The target is a tautomerase cis-CaaD-like domain-containing protein from Aspergillaceae.

Target sequence: MPLIKLWHFTLLPTTTPTDPSLIALLTEITTFCATYTNPTSSPSAPETHAFYHDIQDPRKLVMITGYPTQEMNEEADRAYVEKYIGRMKELVKHEWLRQIELDVTSLGLGEDMVVACGPEEREVGGWDVWKGKPQGEGKVWVMVKGGKELEGDGLILKKIVGR

Starting minibinder sequence: MEKIEANGMEIEYEVFEKDGKNYVIVEIKVGDKVYTSEYKIPPEIIKKLEKLFEKAKEVSIYTLIFRLFMLLDQYRQ

Computed backbone of the complex, before any changes:
Amino acid sequence: MPLIKLWHFTLLPTTTPTDPSLIALLTEITTFCATYTNPTSSPSAPETHAFYHDIQDPRKLVMITGYPTQEMNEEADRAYVEKYIGRMKELVKHEWLRQIELDVTSLGLGEDMVVACGPEEREVGGWDVWKGKPQGEGKVWVMVKGGKELEGDGLILKKIVGR
Amino acid sequence: MEKIEANGMEIEYEVFEKDGKNYVIVEIKVGDKVYTSEYKIPPEIIKKLEKLFEKAKEVSIYTLIFRLFMLLDQYRQ
């Protein structure tokens, strides 16, 4: 079953959003994690992994990642922790992680995306089924789609890097 | 103090009081590397930490690490 993981981070105050070393790290993470979905990395294949920033606050980041199976997602989670958690914890505050049953190649990772989380079903998305979901949190619908406009609260995103 | 080991990783935390304020030190070992973080936390977060570790065997250690950071990172000094 295909799934999407959405990861929300906020850069720590000491981190400049346009810092070339930050951009290089995000690119490295994106490329590395994408090998767990598409190890051959054909240039014509649809993107499955991308980092975005909020257009209203470039310190707010969202990574959108897609995996064909939960097994592949769990292997990528392991590899990310083993290789990148130390560096990332020095740069970001971890805000939330969501997981929905949706095929990233059907969604499409556009240059512009919108994301909104709430208790009610909206447009394109899914219910959050992440096993680590915080205790006491009710049902959460994650709306995620291509676009530059969003009604209500949420994030309007511009792509930084994609693979 | 709580400690969890799996897949060559260890997570543990220790809560302590200094000058009337509550702190937690978290230590995460990944292979030969050790990552230590300290957070100044309100008392209600102590209970959430305890609950998180009580349910730790229901999820992978990697999920536990993500949950731990999500709970604590807002209290980074």
């Amino acid at each position: 079953m295909p799934l999407i993981k959405l990861w929300h981070f906020t850069l720590l105050p000491t981190t400049t959003p346009t810092d070339p070393s930050l951009i290089a790290l995000l690119t490295e993470i994106t490329t590395f994690c994408a090998t767990y979905t598409n190890p051959t990395s054909s240039p014509s294949a649809p993107e499955t992994h991308a980092f975005y920033h909020d257009i209203q606050d470039p310190r707010k980041l969202v990574m959108i990642t897609g995996y064909p199976t939960q097994e592949m997602n769990e292997e990528a989670d392991r590899a990310y922790v083993e290789k990148y958690i130390g560096r990332m914890k020095e740069l970001v505050k971890h805000e939330w992680l969501r997981q929905i049953e949706l095929d990233v190649t059907s969604l499409g990772l556009g240059e512009d995306m919108v994301v909104a989380c709430g208790p009610e079903e909206r447009e394109v998305g899914g219910w959050d089924v992440w096993k680590g979901k915080p205790q006491g949190e009710g049902k959460v619908w994650v709306m995620v789609k291509g676009g530059k406009e969003l009604e209500g609260d949420g994030l309007i995103l511009k792509k930084i890097v994609g693979r | 103090m709580e400690k969890i080991e799996a897949n060559g990783m260890e997570i543990e935390y220790e809560v302590f009081e200094k000058d009337g304020k509550n702190y937690v030190i978290v230590e995460i070992k990944v292979g030969d590397k050790v990552y230590t973080s300290e957070y100044k936390i309100p008392p209600e977060i102590i209970k959430k930490l305890e609950k998180l570790f009580e349910k730790a065997k229901e999820v992978s250690i990697y999920t536990l690490i993500f949950r731990l950071f999500m709970l604590l990172d807002q209290y980074r000094q």

Every structure and binding outcome here comes from computation, not experiment.

Is the V30→A, K51→V mutant of the binder predicted to bind more tightly than the starting design, our first baseline? No; binding is weaker. V30, on the binder's third strand, rests against target E82, while K51, on its first helix, grazes target Q135. Neither replacement keeps its contact, and binder I65 also loses target I85. The shorter side chains probably leave the interface less well filled.

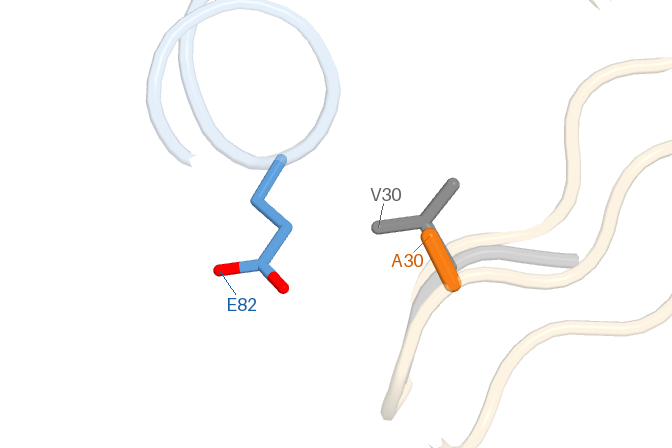
V30→A beside target E82, with the old side chain gray, the new one orange and target residues blue. Here and below, any dashes link polar atoms that lie close in one sampled model; the text goes by what most predictions agree on, which may be fewer bonds.

Would the Y23→K, V30→I, K48→Y mutant be preferred over the baseline? No, the baseline is predicted to bind far better. Binder positions 23 and 48 lie clear of the target before and after. The larger I30 adds target V81 to its E82 contact, but binder M9 loses both of those partners. This exchange hardly explains so large a drop.

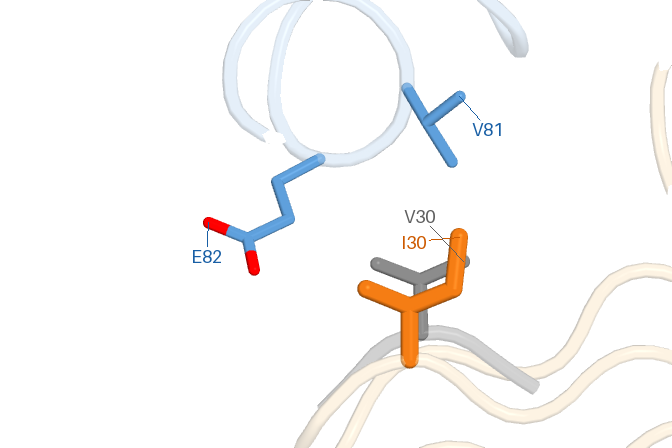
V30→I with target V81 and E82.

How should the S37→T, F69→H mutant rank in predicted binding? Below the baseline. S37, on the binder's fourth strand, hydrogen-bonds to target K89, which threonine only brushes. On the binder's second helix, H69 keeps phenylalanine's target partners I85, K89 and H94. The missing bond may matter, as may putting a more polar ring against the greasy I85.

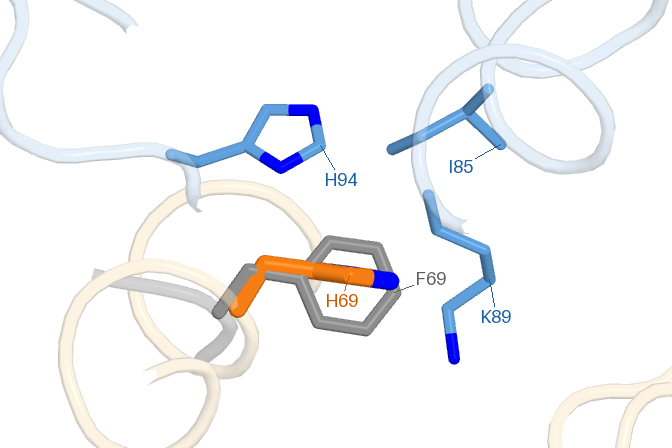
F69→H among target I85, K89 and H94.

How does the F66→Y, R67→I, R76→Y mutant look for binding? Very poor in the prediction, which cannot place the binder reliably. In the baseline, binder F66 sits among target W7, D77, Y80, V81, L97 and W130, while binder R67 and R76 hydrogen-bond to the backbone of target G132 and K89, respectively. Burying a hydroxyl and removing both arginines could each be costly, but the new contacts are unknown.

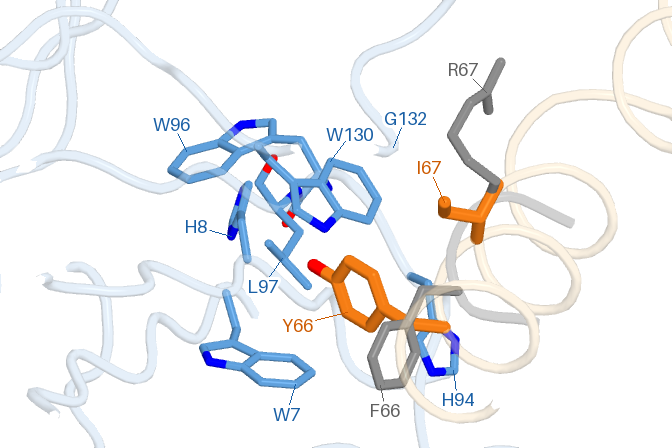
F66→Y and R67→I, overlaid on the earlier design's pose, near target W7, L97, W130 and G132.

Does the S37→A, R67→I mutant hold on to the target more tightly? Seemingly not; its modelled grip loosens sharply. A37 gives up the hydrogen bond to target K89. I67 still lies against target W130 and G132, but loses P134 and the bond to the G132 backbone. Neither new side chain can donate a hydrogen bond, a plausible reason for the decline.

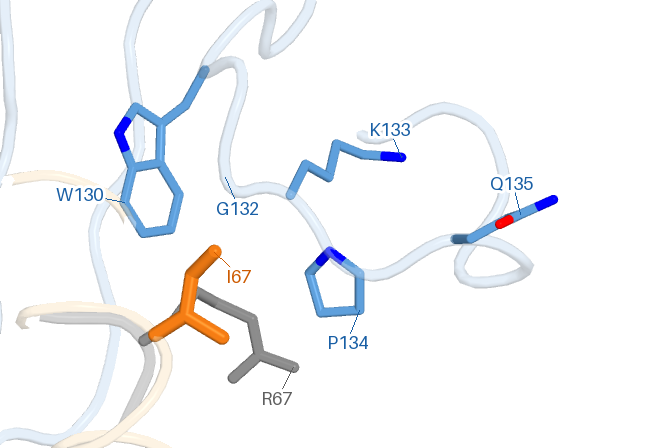
R67→I beside target W130, G132 and P134.

Is predicted binding lower or higher after Y62→Q and D73→E? Neither; it is essentially the same, and the baseline stays. On the binder's second helix, Y62 leans on target R78 and V81; glutamine keeps R78, adds D77 and hydrogen-bonds to E74. Binder E73 retains aspartate's bond to the target H94 backbone, loses K93 and the bond to the H94 side chain, and forms a salt bridge with K89. Gains and losses appear to cancel.

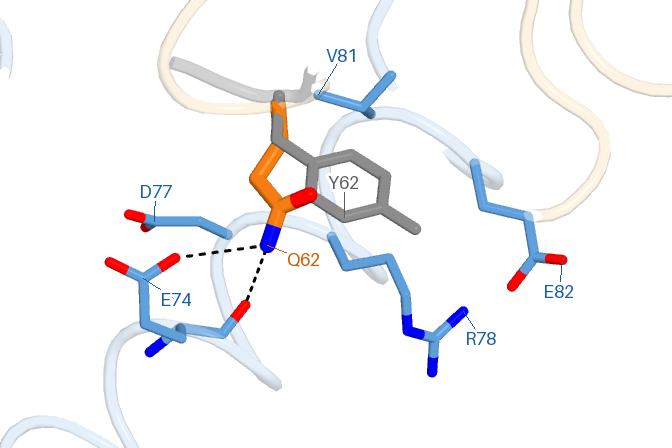
Y62→Q with target E74, D77, R78 and V81.

Is the S37→R, F66→V mutant predicted to bind more tightly than the baseline? No; binding is much weaker. R37 forms a salt bridge with target E90, but brings a positive charge close to target K89, serine's former partner. V66 keeps only target W7 and W130 from phenylalanine's pocket. Charge repulsion and an underfilled pocket are both likely contributors.

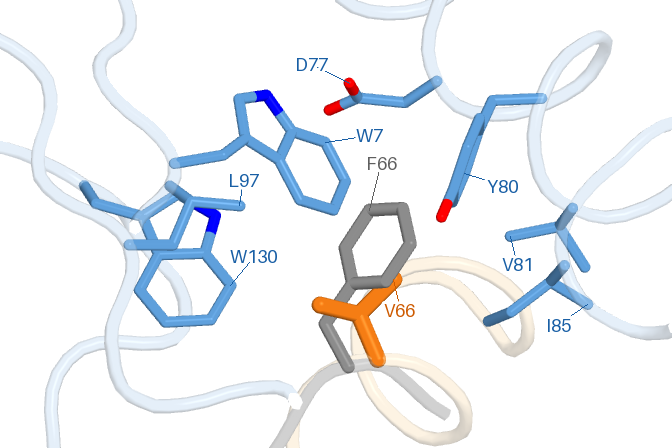
F66→V among target W7, D77, Y80, V81, L97 and W130.

Would the Y35→W, F69→Y mutant be preferred for engaging the target? No, the prediction strongly favors the baseline. Y35, on the binder's fourth strand, covers target G86 and K89, whereas tryptophan meets only G86. Y69 keeps phenylalanine's partners, yet binder M9 and I65 lose their contacts with target V81, E82 and I85. The bulkier rings may keep the surfaces from closing snugly.

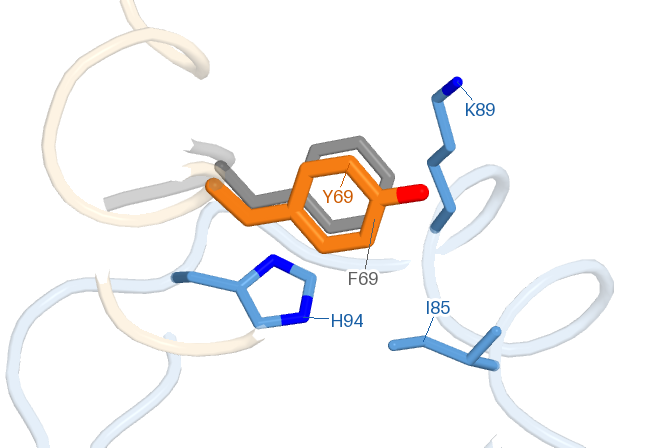
F69→Y with target I85, K89 and H94.

Where does the T63→S, F69→K, R76→F mutant rank in predicted binding? Far below the baseline, with no trustworthy binding arrangement. In the baseline, binder T63 touches target W130, and serine has one less methyl group to offer. Lysine would replace F69's ring with a positive charge beside target K89, and F76 cannot make arginine's backbone hydrogen bond. These are suspects only, since the mutant's contacts are uncertain.

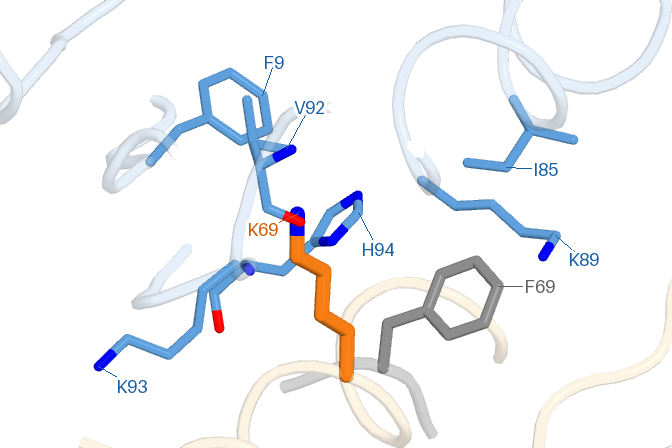
F69→K, overlaid on the earlier design's pose, near target I85, K89 and H94.

How does the S37→D, F69→Y, R76→E mutant look? Poor; predicted binding deteriorates. D37 turns the hydrogen bond with target K89 into a salt bridge, and Y69 again keeps the same neighbors. However, E76, in the binder's tail, loses arginine's contact with target L12 and its bond to the K89 backbone. A carboxylate cannot donate to a backbone carbonyl, and the new salt bridge apparently does not compensate.

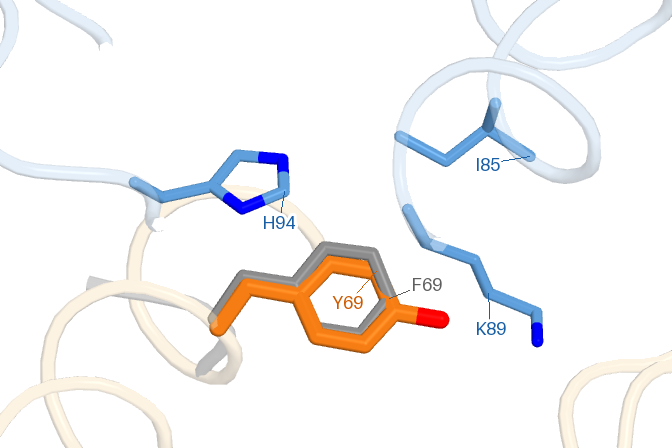
F69→Y against target I85, K89 and H94.

Does the K51→E, F66→L mutant hold on more tightly? Seemingly yes, according to the model, and it becomes the baseline. E51 trades lysine's faint contact with target Q135 for a position near the like-charged E137, hardly an obvious gain. L66 keeps target W7, D77, Y80 and L97 but releases V81 and W130. The binder settles differently, and its Y62 now hydrogen-bonds to target E82. Leucine may suit the pocket by being longer than valine and more pliable than a ring, though neither swap is tested alone.

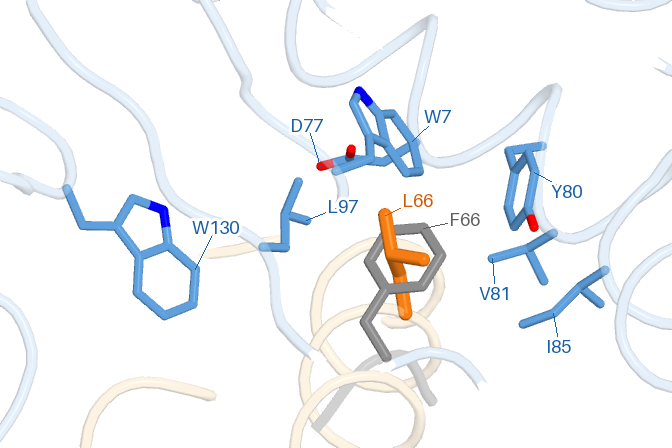
F66→L among target W7, D77, Y80, V81, L97 and W130.

Is predicted binding lower or higher after E51→Q and T63→I on this new baseline? Lower. Q51 removes the like-charge pairing with target E137 but finds no partner. Binder T63 now hydrogen-bonds to target D77 and touches W130; isoleucine loses both and meets K131 instead. The binder moves, and its L66 leaves target L97. Losing threonine's hydroxyl plausibly outweighs any relief of repulsion.

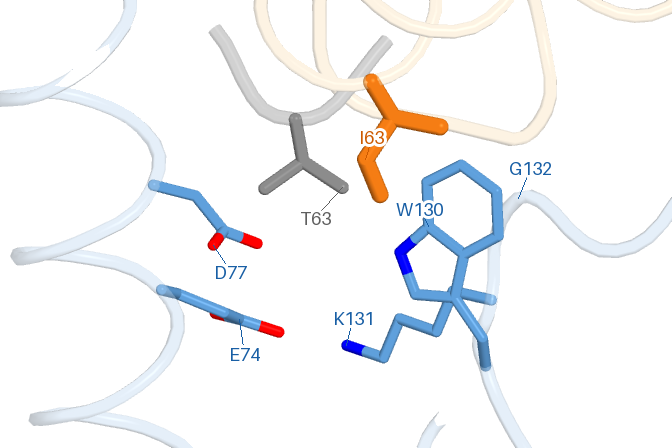
T63→I near target D77, W130 and K131.

Is the S37→D, K48→Y, R67→Q mutant predicted to bind more tightly? No; binding is far weaker. Binder position 37 has no lasting partner before or after, while the previously idle position 48 gains a hydrogen bond to the target G132 backbone. In this baseline, R67 bonds to target Q99, Q135 and the L97 backbone; glutamine merely rests against W130. The binder repositions and its Y62 loses target V81 and E82. These losses may explain the drop, without singling out one swap.

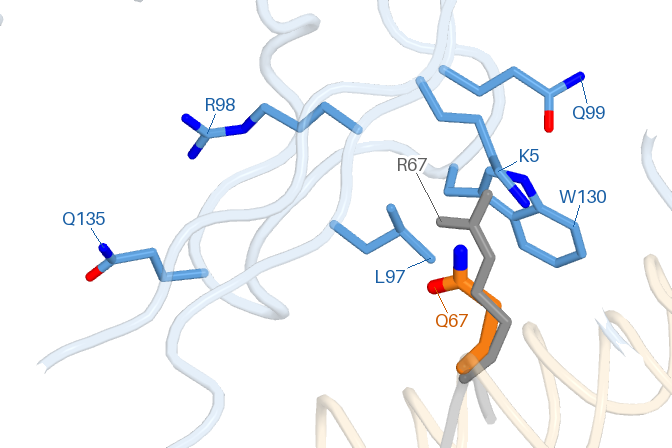
R67→Q with target L97, Q99, W130 and Q135.

Would the K47→E, E51→D, V59→A mutant be preferred? No, the baseline is expected to bind much better. K47, on the binder's first helix, forms a salt bridge with target E137, which charge reversal removes. D51 leaves E137 and just skims target Q135, and A59, in a binder loop, loses valine's contact with target W130. The binder also shifts, breaking the bond from its T63 to target D77. Little seems to replace what is lost.

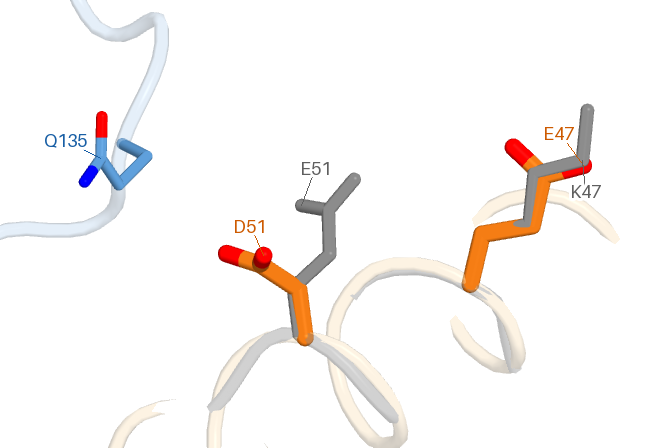
E51→D and K47→E near target Q135, with the old binder overlaid on the new pose.

How should the V15→A, V30→I, R67→Q mutant rank in predicted binding? Above the baseline, which it replaces. Binder position 15 stays away from the target, and I30 lightly touches target V81, E82 and I85, which valine does not reach in the baseline. Q67 exchanges arginine's bonds to target L97, Q99 and Q135 for contact with W130 and a bond to the G132 backbone. As the binder reseats, its M9, Y35 and K55 pick up target E82, G86 and Q135, respectively. V30→I and R67→Q each appeared in a much weaker mutant, so their value probably depends on the accompanying residues.

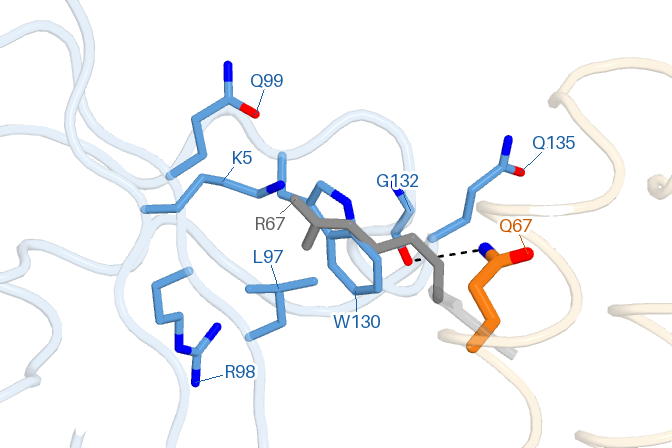
R67→Q among target L97, Q99, W130, G132 and Q135.

How does S37→D, K48→Y, V59→I look on this baseline? Poor; computed binding declines. D37 replaces serine's restored hydrogen bond to target K89 with a salt bridge, Y48 gains target P134, and I59 only grazes target K131, as valine does. Meanwhile, binder Q67 loses its bond to the target G132 backbone, and binder K55 its snug contact with target Q135. The added contacts may come at the expense of the fit along this target loop.

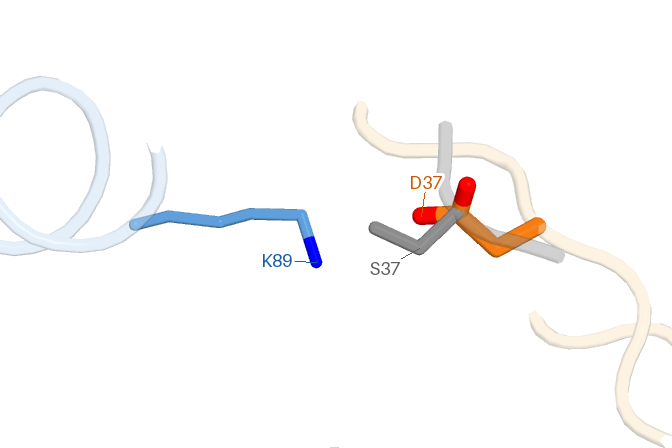
S37→D beside target K89.

Does the K55→R, Y62→F, F69→Q mutant hold on more tightly? Seemingly not; its predicted grip loosens. R55 still touches target Q135 but lacks lysine's hydrogen bond. F62 keeps target R78 and V81 but, without a hydroxyl, loses E82. Q69 gains a hydrogen bond to target K89 while giving up I85. That bond probably cannot repay the lost polar and hydrophobic contacts.

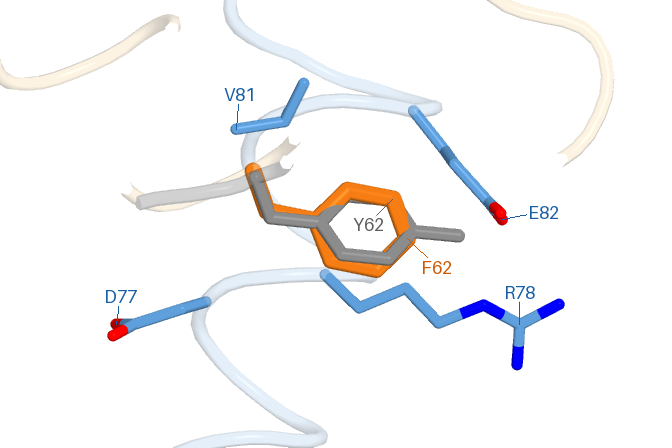
Y62→F with target R78, V81 and E82.

The design with the best predicted binding therefore carries V15→A, V30→I, K51→E, F66→L and R67→Q, and its interface is modelled with confidence.

Final sequence: MEKIEANGMEIEYEAFEKDGKNYVIVEIKIGDKVYTSEYKIPPEIIKKLEELFEKAKEVSIYTLILQLFMLLDQYRQ

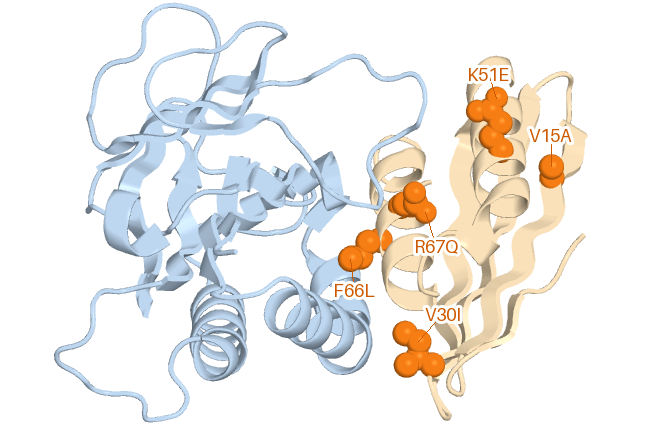
The whole final complex, with the target pale blue, the binder pale orange and side chains that differ from the start as orange spheres.

The predictions favor a binder whose second helix lays hydrophobic side chains into the target surface formed by W7, Y80, V81, I85, H94 and W130. That means leucine at binder position 66, methionine at 70 (never varied) and phenylalanine at 69. Mutants with valine or tyrosine at 66, or anything else tried at 69, all fare worse.

Around this core, the predictions favor hydrogen-bonding side chains: binder S37 for target K89, Y62 for E82, K55 for Q135, Q67 for the G132 backbone, D73 for H94 and R76 for the backbone of K89 and V92. Binder Y35 and T63 add contact with target G86 and W130, respectively, and Q62 with E73 is a tolerated alternative in the starting binder. The predictions discourage isoleucine at binder position 67, replacing R76, and placing positive charge at 37 or 69 beside target K89. Mutants containing S37→D or K48→Y consistently fall behind, even when they add contacts. Because swaps always come in groups, these preferences are inferences about combinations.